Designing a minibinder against a YCII-related domain-containing protein

The surface that this binder covers on its target, a YCII-related domain-containing protein, comprises a proline-rich loop, the helix that follows it, and a short segment near the end of the chain. It mixes nonpolar side chains with charged ones and exposed backbone.

Target sequence: MQQYLLSIYQPDGPTPPPEFLEPIMRNVAAVNEEMQAAGAWVFTAGLHEPSTATVLRLKDEDVLTTDGPYVEGKEHIGGFTVIQAPDLDAALEWGGKLARAITLPIEVRPLRDGTCGG

Starting binder, 84 residues: SKKVKKSLMVVASQIYAILQKYVPDIKSPEARAILKKMGEYMNERRDSLTEDQIVSFGRKHFPRVMSGENLEKAIAEVKAFLRQ

Co-folded model of the target and the binder:
Amino acid sequence: MQQYLLSIYQPDGPTPPPEFLEPIMRNVAAVNEEMQAAGAWVFTAGLHEPSTATVLRLKDEDVLTTDGPYVEGKEHIGGFTVIQAPDLDAALEWGGKLARAITLPIEVRPLRDGTCGG
Amino acid sequence: SKKVKKSLMVVASQIYAILQKYVPDIKSPEARAILKKMGEYMNERRDSLTEDQIVSFGRKHFPRVMSGENLEKAIAEVKAFLRQ
């Protein structure tokens, strides 16, 4: 079954405390439970702020490290969910439910078959 | 009263950024309890949330954790943000 990456994009700036976000997190959790009940859920993770990121680049023979995110912008990826769905339309239905729950843009992108032996 | 056009998460993030400037102890138990109530209030309204509702909530609940002067400054910044 085709897998899809659902990426949540959020504005730069301070993350509100958990107490402020609790109702939204319950709504997101409910969508994740629906995905699991339907057999669509594979994996979910939230990401720490872009300031915790490190970029590694090859320059000649050296690997250079730079603190901060790869791209600086007004928005960044805040988390993601990997799902299994029969087609893009089914994946977009899941993305729509997630977008309603979190009120942020969701990017839906099909995964290529990249597993070893897969 | 004008409906908020921005997403709930964007509004929550910016309100918190503004309150951090004006609430002396934003991490106090009292401030955190008010923020929890604000989150529930905003989520209950979602797409129907209005600027006046946000301002009324602020005037009702935040005087307990900030001066009246700081409250009006925070409200002015929130209004300016919502009208962008």

All structures and binding outcomes here are computed rather than measured. Each trial mutates the parent, meaning the best design so far. Residues belong to the binder unless identified as the target's.

Trial 1 changes R to A at position 46, a loop residue that hydrogen-bonds to the backbone of target R100. Is this variant predicted to bind more strongly than the parent?

Prediction: No, about equally. A46 makes no steady contact, while S7 gains contacts with target I102 and L104, and M9 loses target I24 and I102. The gains may offset the losses. The parent stays.

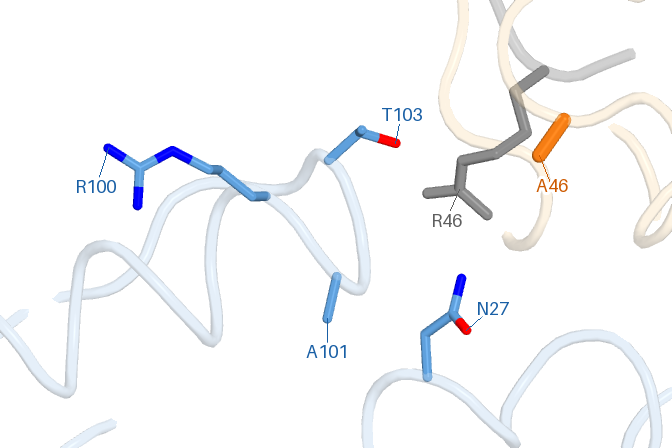
R to A at position 46 near target R100 and A101, with the old side chain gray, the new one orange and target residues blue. These views use one predicted model apiece and draw its polar contacts as dashes; only those that persist from model to model count as bonds in the text.

Trial 2 combines K to R at position 36 with R to K at position 46. K36, in helix 2, rests against target E19, and R46 bonds to target R100. Do the mutations favour or disfavour the modelled complex?

Prediction: Neither, so the parent stays. R36 adds a salt bridge to target E22, while K46 loses the backbone bond and only grazes target N27. The effects could cancel, or both could be small.

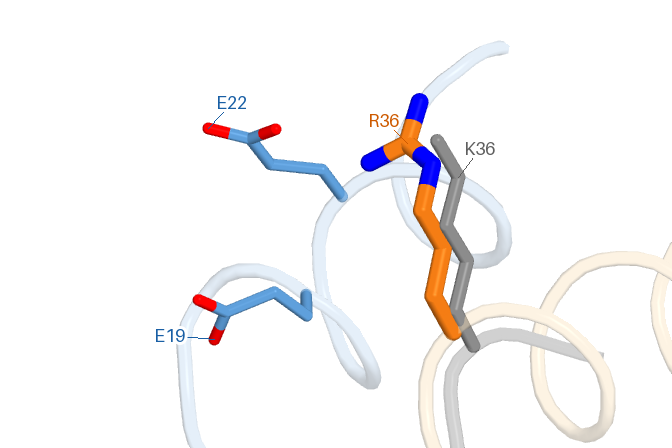
K to R at position 36, with target E19 and E22.

Trial 3 changes I to R at position 15, in helix 1, where isoleucine lightly touches target F20. Would predicted binding differ from the parent's?

Prediction: Yes, it is far weaker. R15 finds no steady partner, Y16 loses target F20, and M9 loses target I102. A charge beside this nonpolar cluster probably disturbs its packing. The mutation is dropped.

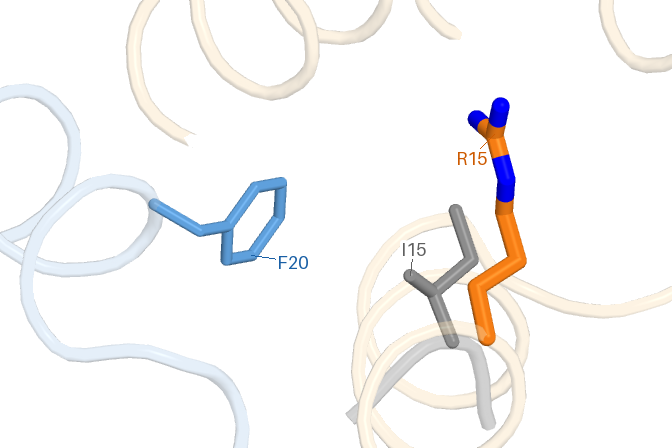
I to R at position 15, with target F20.

Trial 4 changes K to I at position 36, where lysine lies against target E19. Is this variant expected to bind worse?

Prediction: Yes, far worse, and it is discarded. I36 still touches target E19, so the contacts alone do not explain the drop. Losing a positive charge near the target's glutamates is a plausible cause.

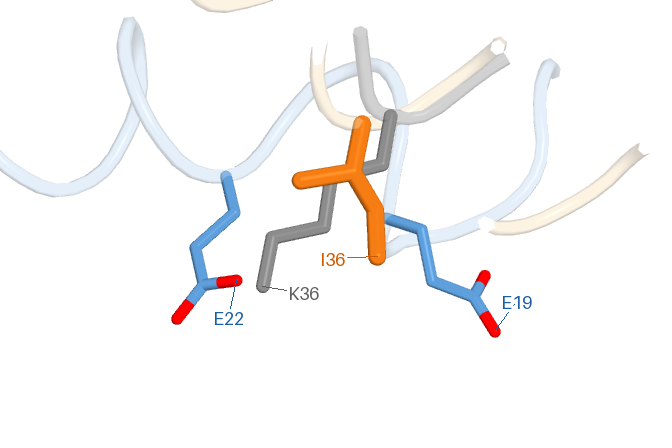
K to I at position 36, with target E19 and E22.

Trial 5 pairs L to N at position 8 with N to I at position 43. L8, in helix 1, contacts target I24 and T103. N43, in helix 2, touches target P23 and hydrogen-bonds to target N27. Is the variant a stronger predicted binder?

Prediction: No, weaker, so neither mutation is kept. N8 only brushes its former partners, I43 loses the hydrogen bond, and R46 releases target R100. Either reduced nonpolar packing or the missing bonds could be responsible.

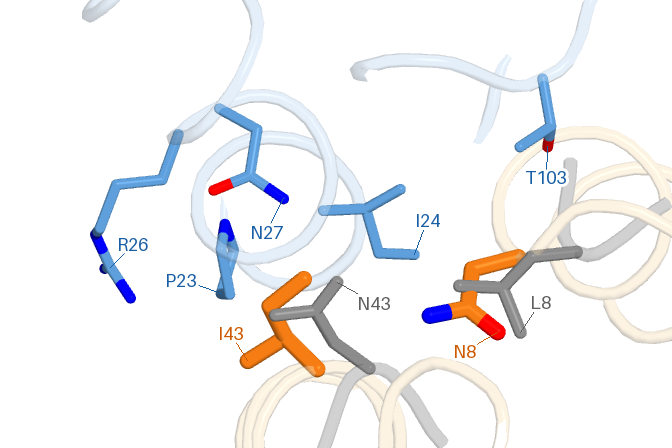
L to N at position 8 and N to I at position 43, with target P23, I24, N27 and T103.

Trial 6 changes Y to Q at position 16. This helix 1 tyrosine lies across target P14, T15, P16, P17 and F20. Is modelled complex formation favoured or disfavoured?

Prediction: Strongly disfavoured, and the parent stands. Q16 retains only target P17, and L35 loses target F20. Aromatic rings stack well against prolines, and glutamine probably cannot replace that broad face.

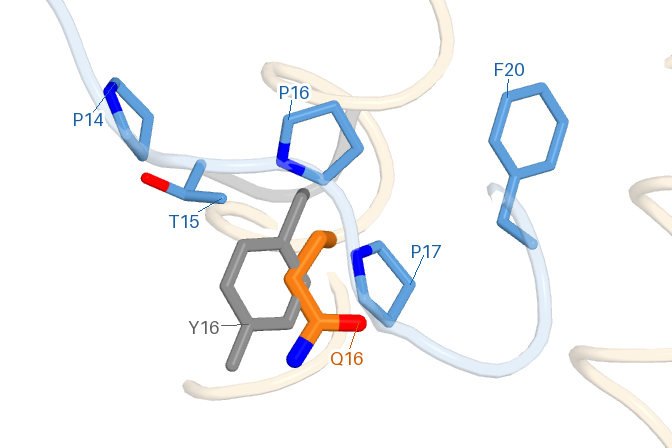
Y to Q at position 16, with target P14 to P17 and F20.

Trial 7 changes K to R at position 36 alone, at the contact with target E19. Would the binder be expected to bind any differently?

Prediction: No, essentially the same, so K36 stays. R36 keeps that contact and bridges to target E22, while M9 loses target I24. Together with trial 4, this suggests that either positive side chain suffices.

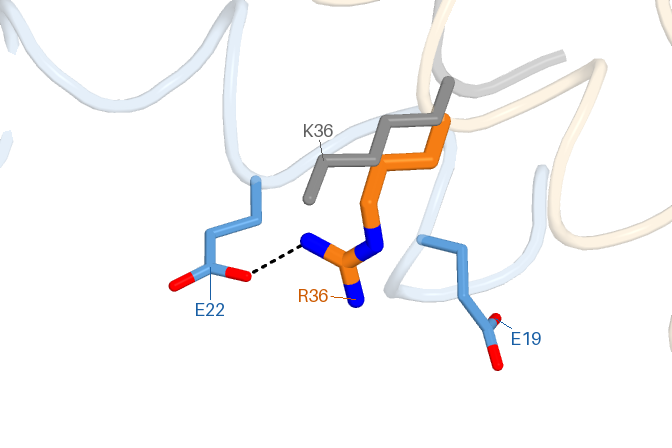
K to R at position 36, beside target E19 and E22.

Trial 8 changes L to A at position 35, where helix 2 meets target P17 and F20. Is predicted binding going to worsen?

Prediction: Yes, it worsens, and L35 is retained. A35 only skims target E19 and F20, and Y16 loses target T15. Alanine seems too short to fill this space.

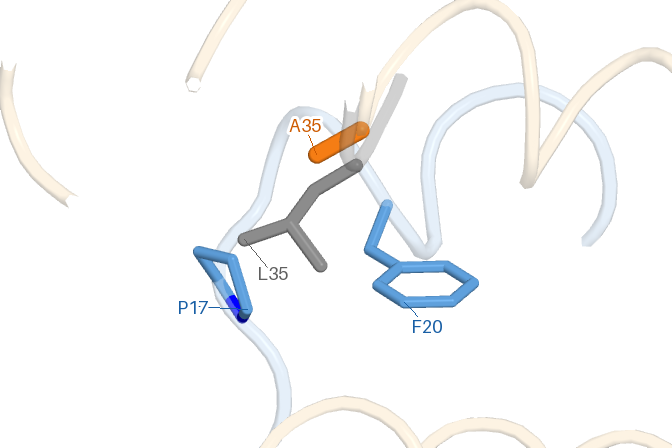
L to A at position 35, with target P17 and F20.

Trial 9 changes L to I at position 8, where leucine sits against target I24 and T103. Is this a stronger predicted binder than the parent?

Prediction: Yes, stronger, and it becomes the parent. I8 keeps the same partners, and its backbone gains a hydrogen bond to target T103. The different branching may reposition the main chain while preserving nonpolar contact.

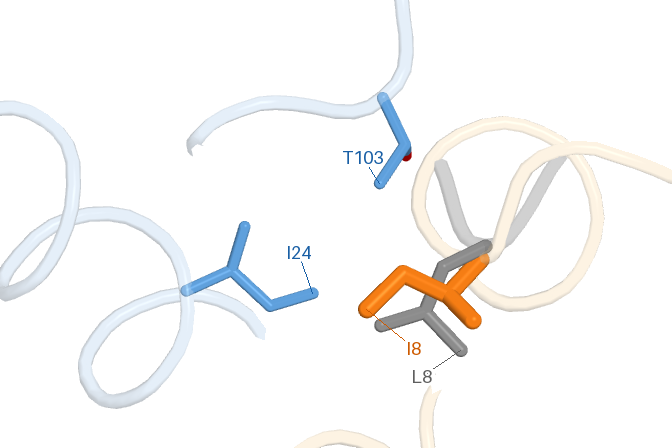
L to I at position 8, with target I24 and T103.

Trial 10 changes Y to L at position 16, replacing the ring that spans target P14 to P17 and F20. Does this favour or disfavour the computed complex?

Prediction: It is strongly disfavoured, and Y16 stays. L16 reaches the prolines but misses target T15 and F20. S13 gains a backbone contact, hydrogen-bonding to target P14, but S7 and I8 lose their bonds to target T103. Nonpolar character without the ring's breadth appears insufficient.

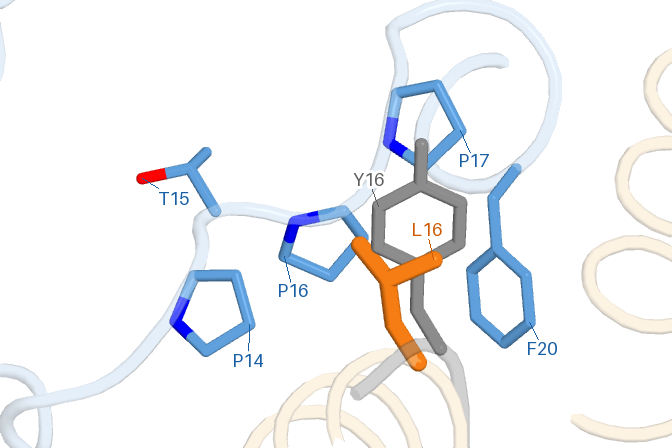
Y to L at position 16, with target P14 to P17 and F20.

Trial 11 changes Q to V at position 20, a helix 1 residue touching target P14. Would modelled binding change?

Prediction: No, it is much the same, and the parent remains. V20 has no lasting target contact, suggesting that the glutamine's contact contributes little.

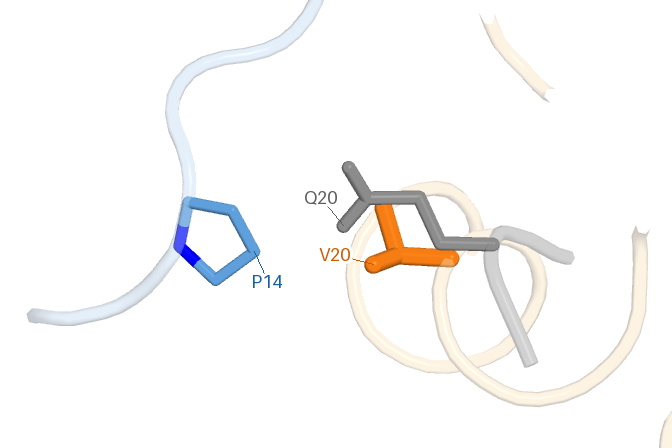
Q to V at position 20, with target P14.

Trial 12 changes R to Q at position 46. In this parent, arginine hydrogen-bonds to the backbones of target R100 and A101. Is the variant expected to bind worse?

Prediction: Yes, far worse, so R46 stays. Q46 scarcely reaches target N27, and Q20 loses target P14, although S13 bonds to that proline's backbone. Alanine and lysine were tolerated here in the starting design, so lost bonds are an incomplete explanation. This parent may depend more on arginine.

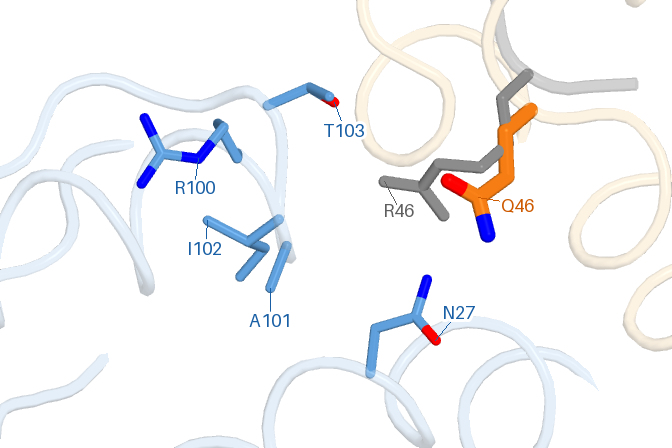
R to Q at position 46, with target N27, R100 and A101.

Trial 13 combines I to L at position 8 with A to I at position 12. I8 contacts target I24 and T103, and A12, also in helix 1, touches target F20. Is the variant predicted to bind more strongly?

Prediction: Yes, and it becomes the parent. I12 reaches target P16 as well as F20, and K36 bridges to target E22, although positions 7 and 8 lose hydrogen bonds to target T103. With L8 restored, I12 alone accounts for the gain over the starting design, probably by filling space that alanine leaves empty.

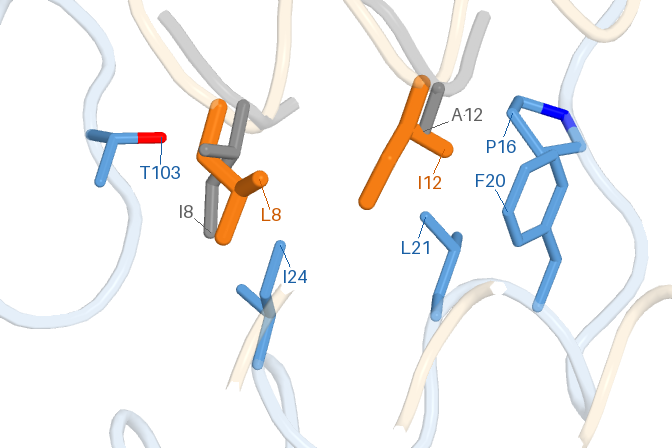
I to L at position 8 and A to I at position 12, with target P16, F20, I24 and T103.

Trial 14 changes N to K at position 43, which in this parent rests on target P23. Is computed complex formation favoured or disfavoured?

Prediction: Disfavoured, and N43 stays. K43 still touches target P23, and E40 even gains contact with it and a salt bridge to target R26. These contacts do not explain the decline.

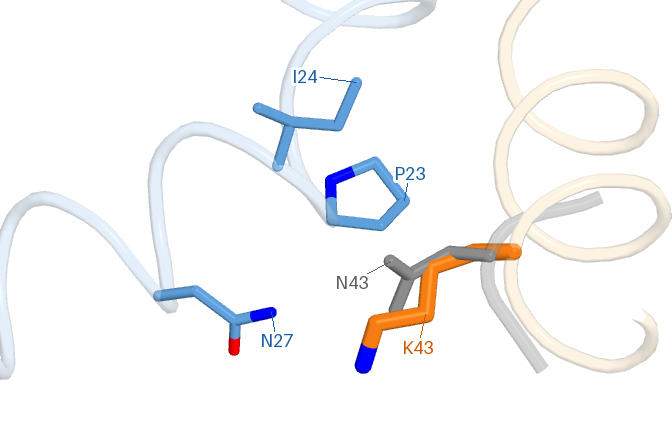
N to K at position 43, with target P23, I24 and N27.

Trial 15 pairs M to G at position 9 with I to L at position 12. M9, in helix 1, nestles among target L21, I24 and L104, while I12 meets target P16 and F20. Would predicted binding differ?

Prediction: Yes, it is far weaker, and both mutations are dropped. G9 keeps only its backbone bond to target T103. L12 trades target P16 for L21 and I24, while I15 and M42 lose target F20. Glycine may leave a cavity and loosen the helix, but the mutations' effects cannot be separated.

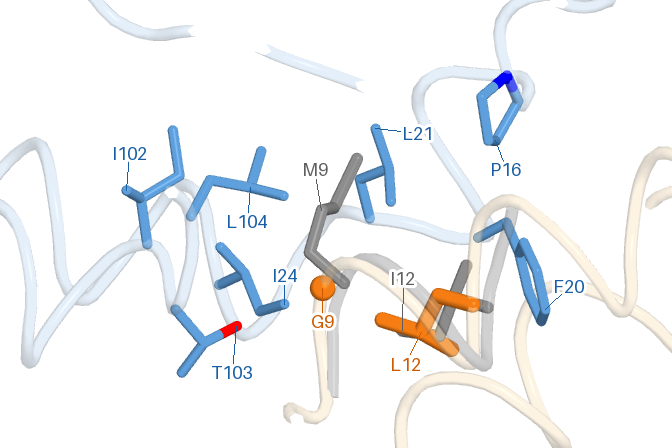
M to G at position 9 and I to L at position 12, with target P16, F20, L21, I24 and L104.

Trial 16 changes I to F at position 12, against target P16 and F20. Is modelled binding going to suffer?

Prediction: Yes, it is worse, so I12 stays. Like leucine, F12 leaves target P16 for L21 and I24. L35 loses target P17 and M42 loses target F20, suggesting that the ring crowds helix 2 away from the target.

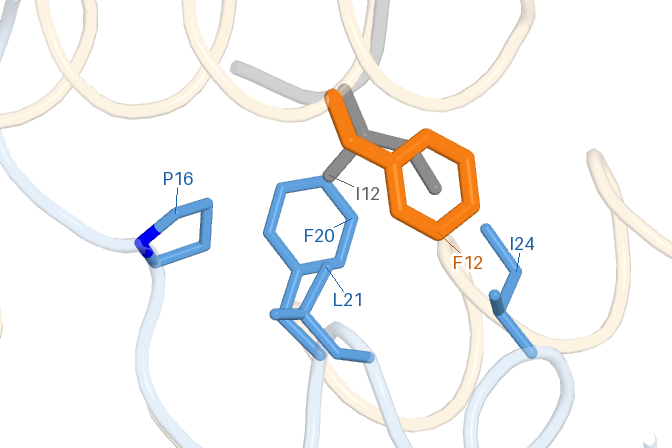
I to F at position 12, with target P16, F20, L21 and I24.

Trial 17 changes S to F at position 13, where a helix 1 serine just grazes target P11 and P16. Is this variant a stronger predicted binder?

Prediction: Yes, stronger, and it is kept. F13 lies against target Q10, P11 and P16. Its ring probably covers proline surface that serine leaves exposed.

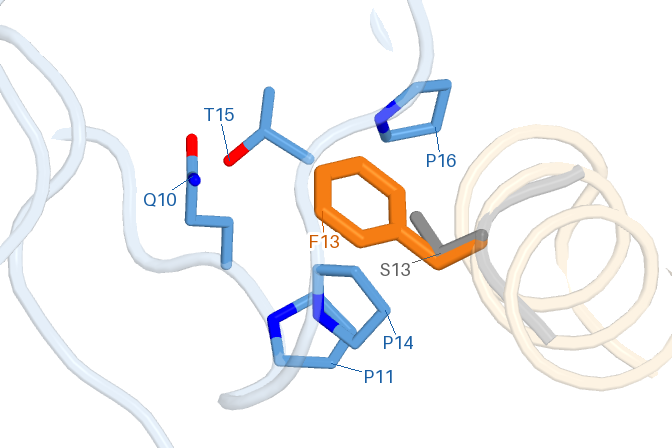
S to F at position 13, with target Q10, P11 and P16.

The best design overall comes from trial 17 and carries A to I at position 12 and S to F at position 13. It is predicted to bind far better than the start, with a confidently modelled interface.

Final sequence: SKKVKKSLMVVIFQIYAILQKYVPDIKSPEARAILKKMGEYMNERRDSLTEDQIVSFGRKHFPRVMSGENLEKAIAEVKAFLRQ

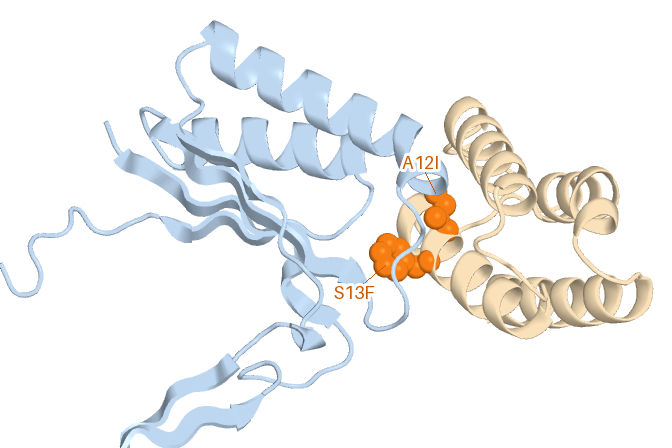
The final complex, with the target pale blue, the binder pale orange and the mutated I12 and F13 side chains as orange spheres.

The predictions favour close nonpolar coverage of the target's prolines and F20: aromatic rings at binder positions 13 and 16, isoleucine at 12 and 15, and leucine at 35. Leucine or isoleucine at 8 and methionine at 9 cover the patch around target I24 and T103. At the polar edge, they favour a positive residue at 36 and asparagine at 43, with arginine the safest choice at 46. They argue against shrinking 16 or 35, placing a positive charge at 15, removing the charge at 36, or crowding 12 with a ring.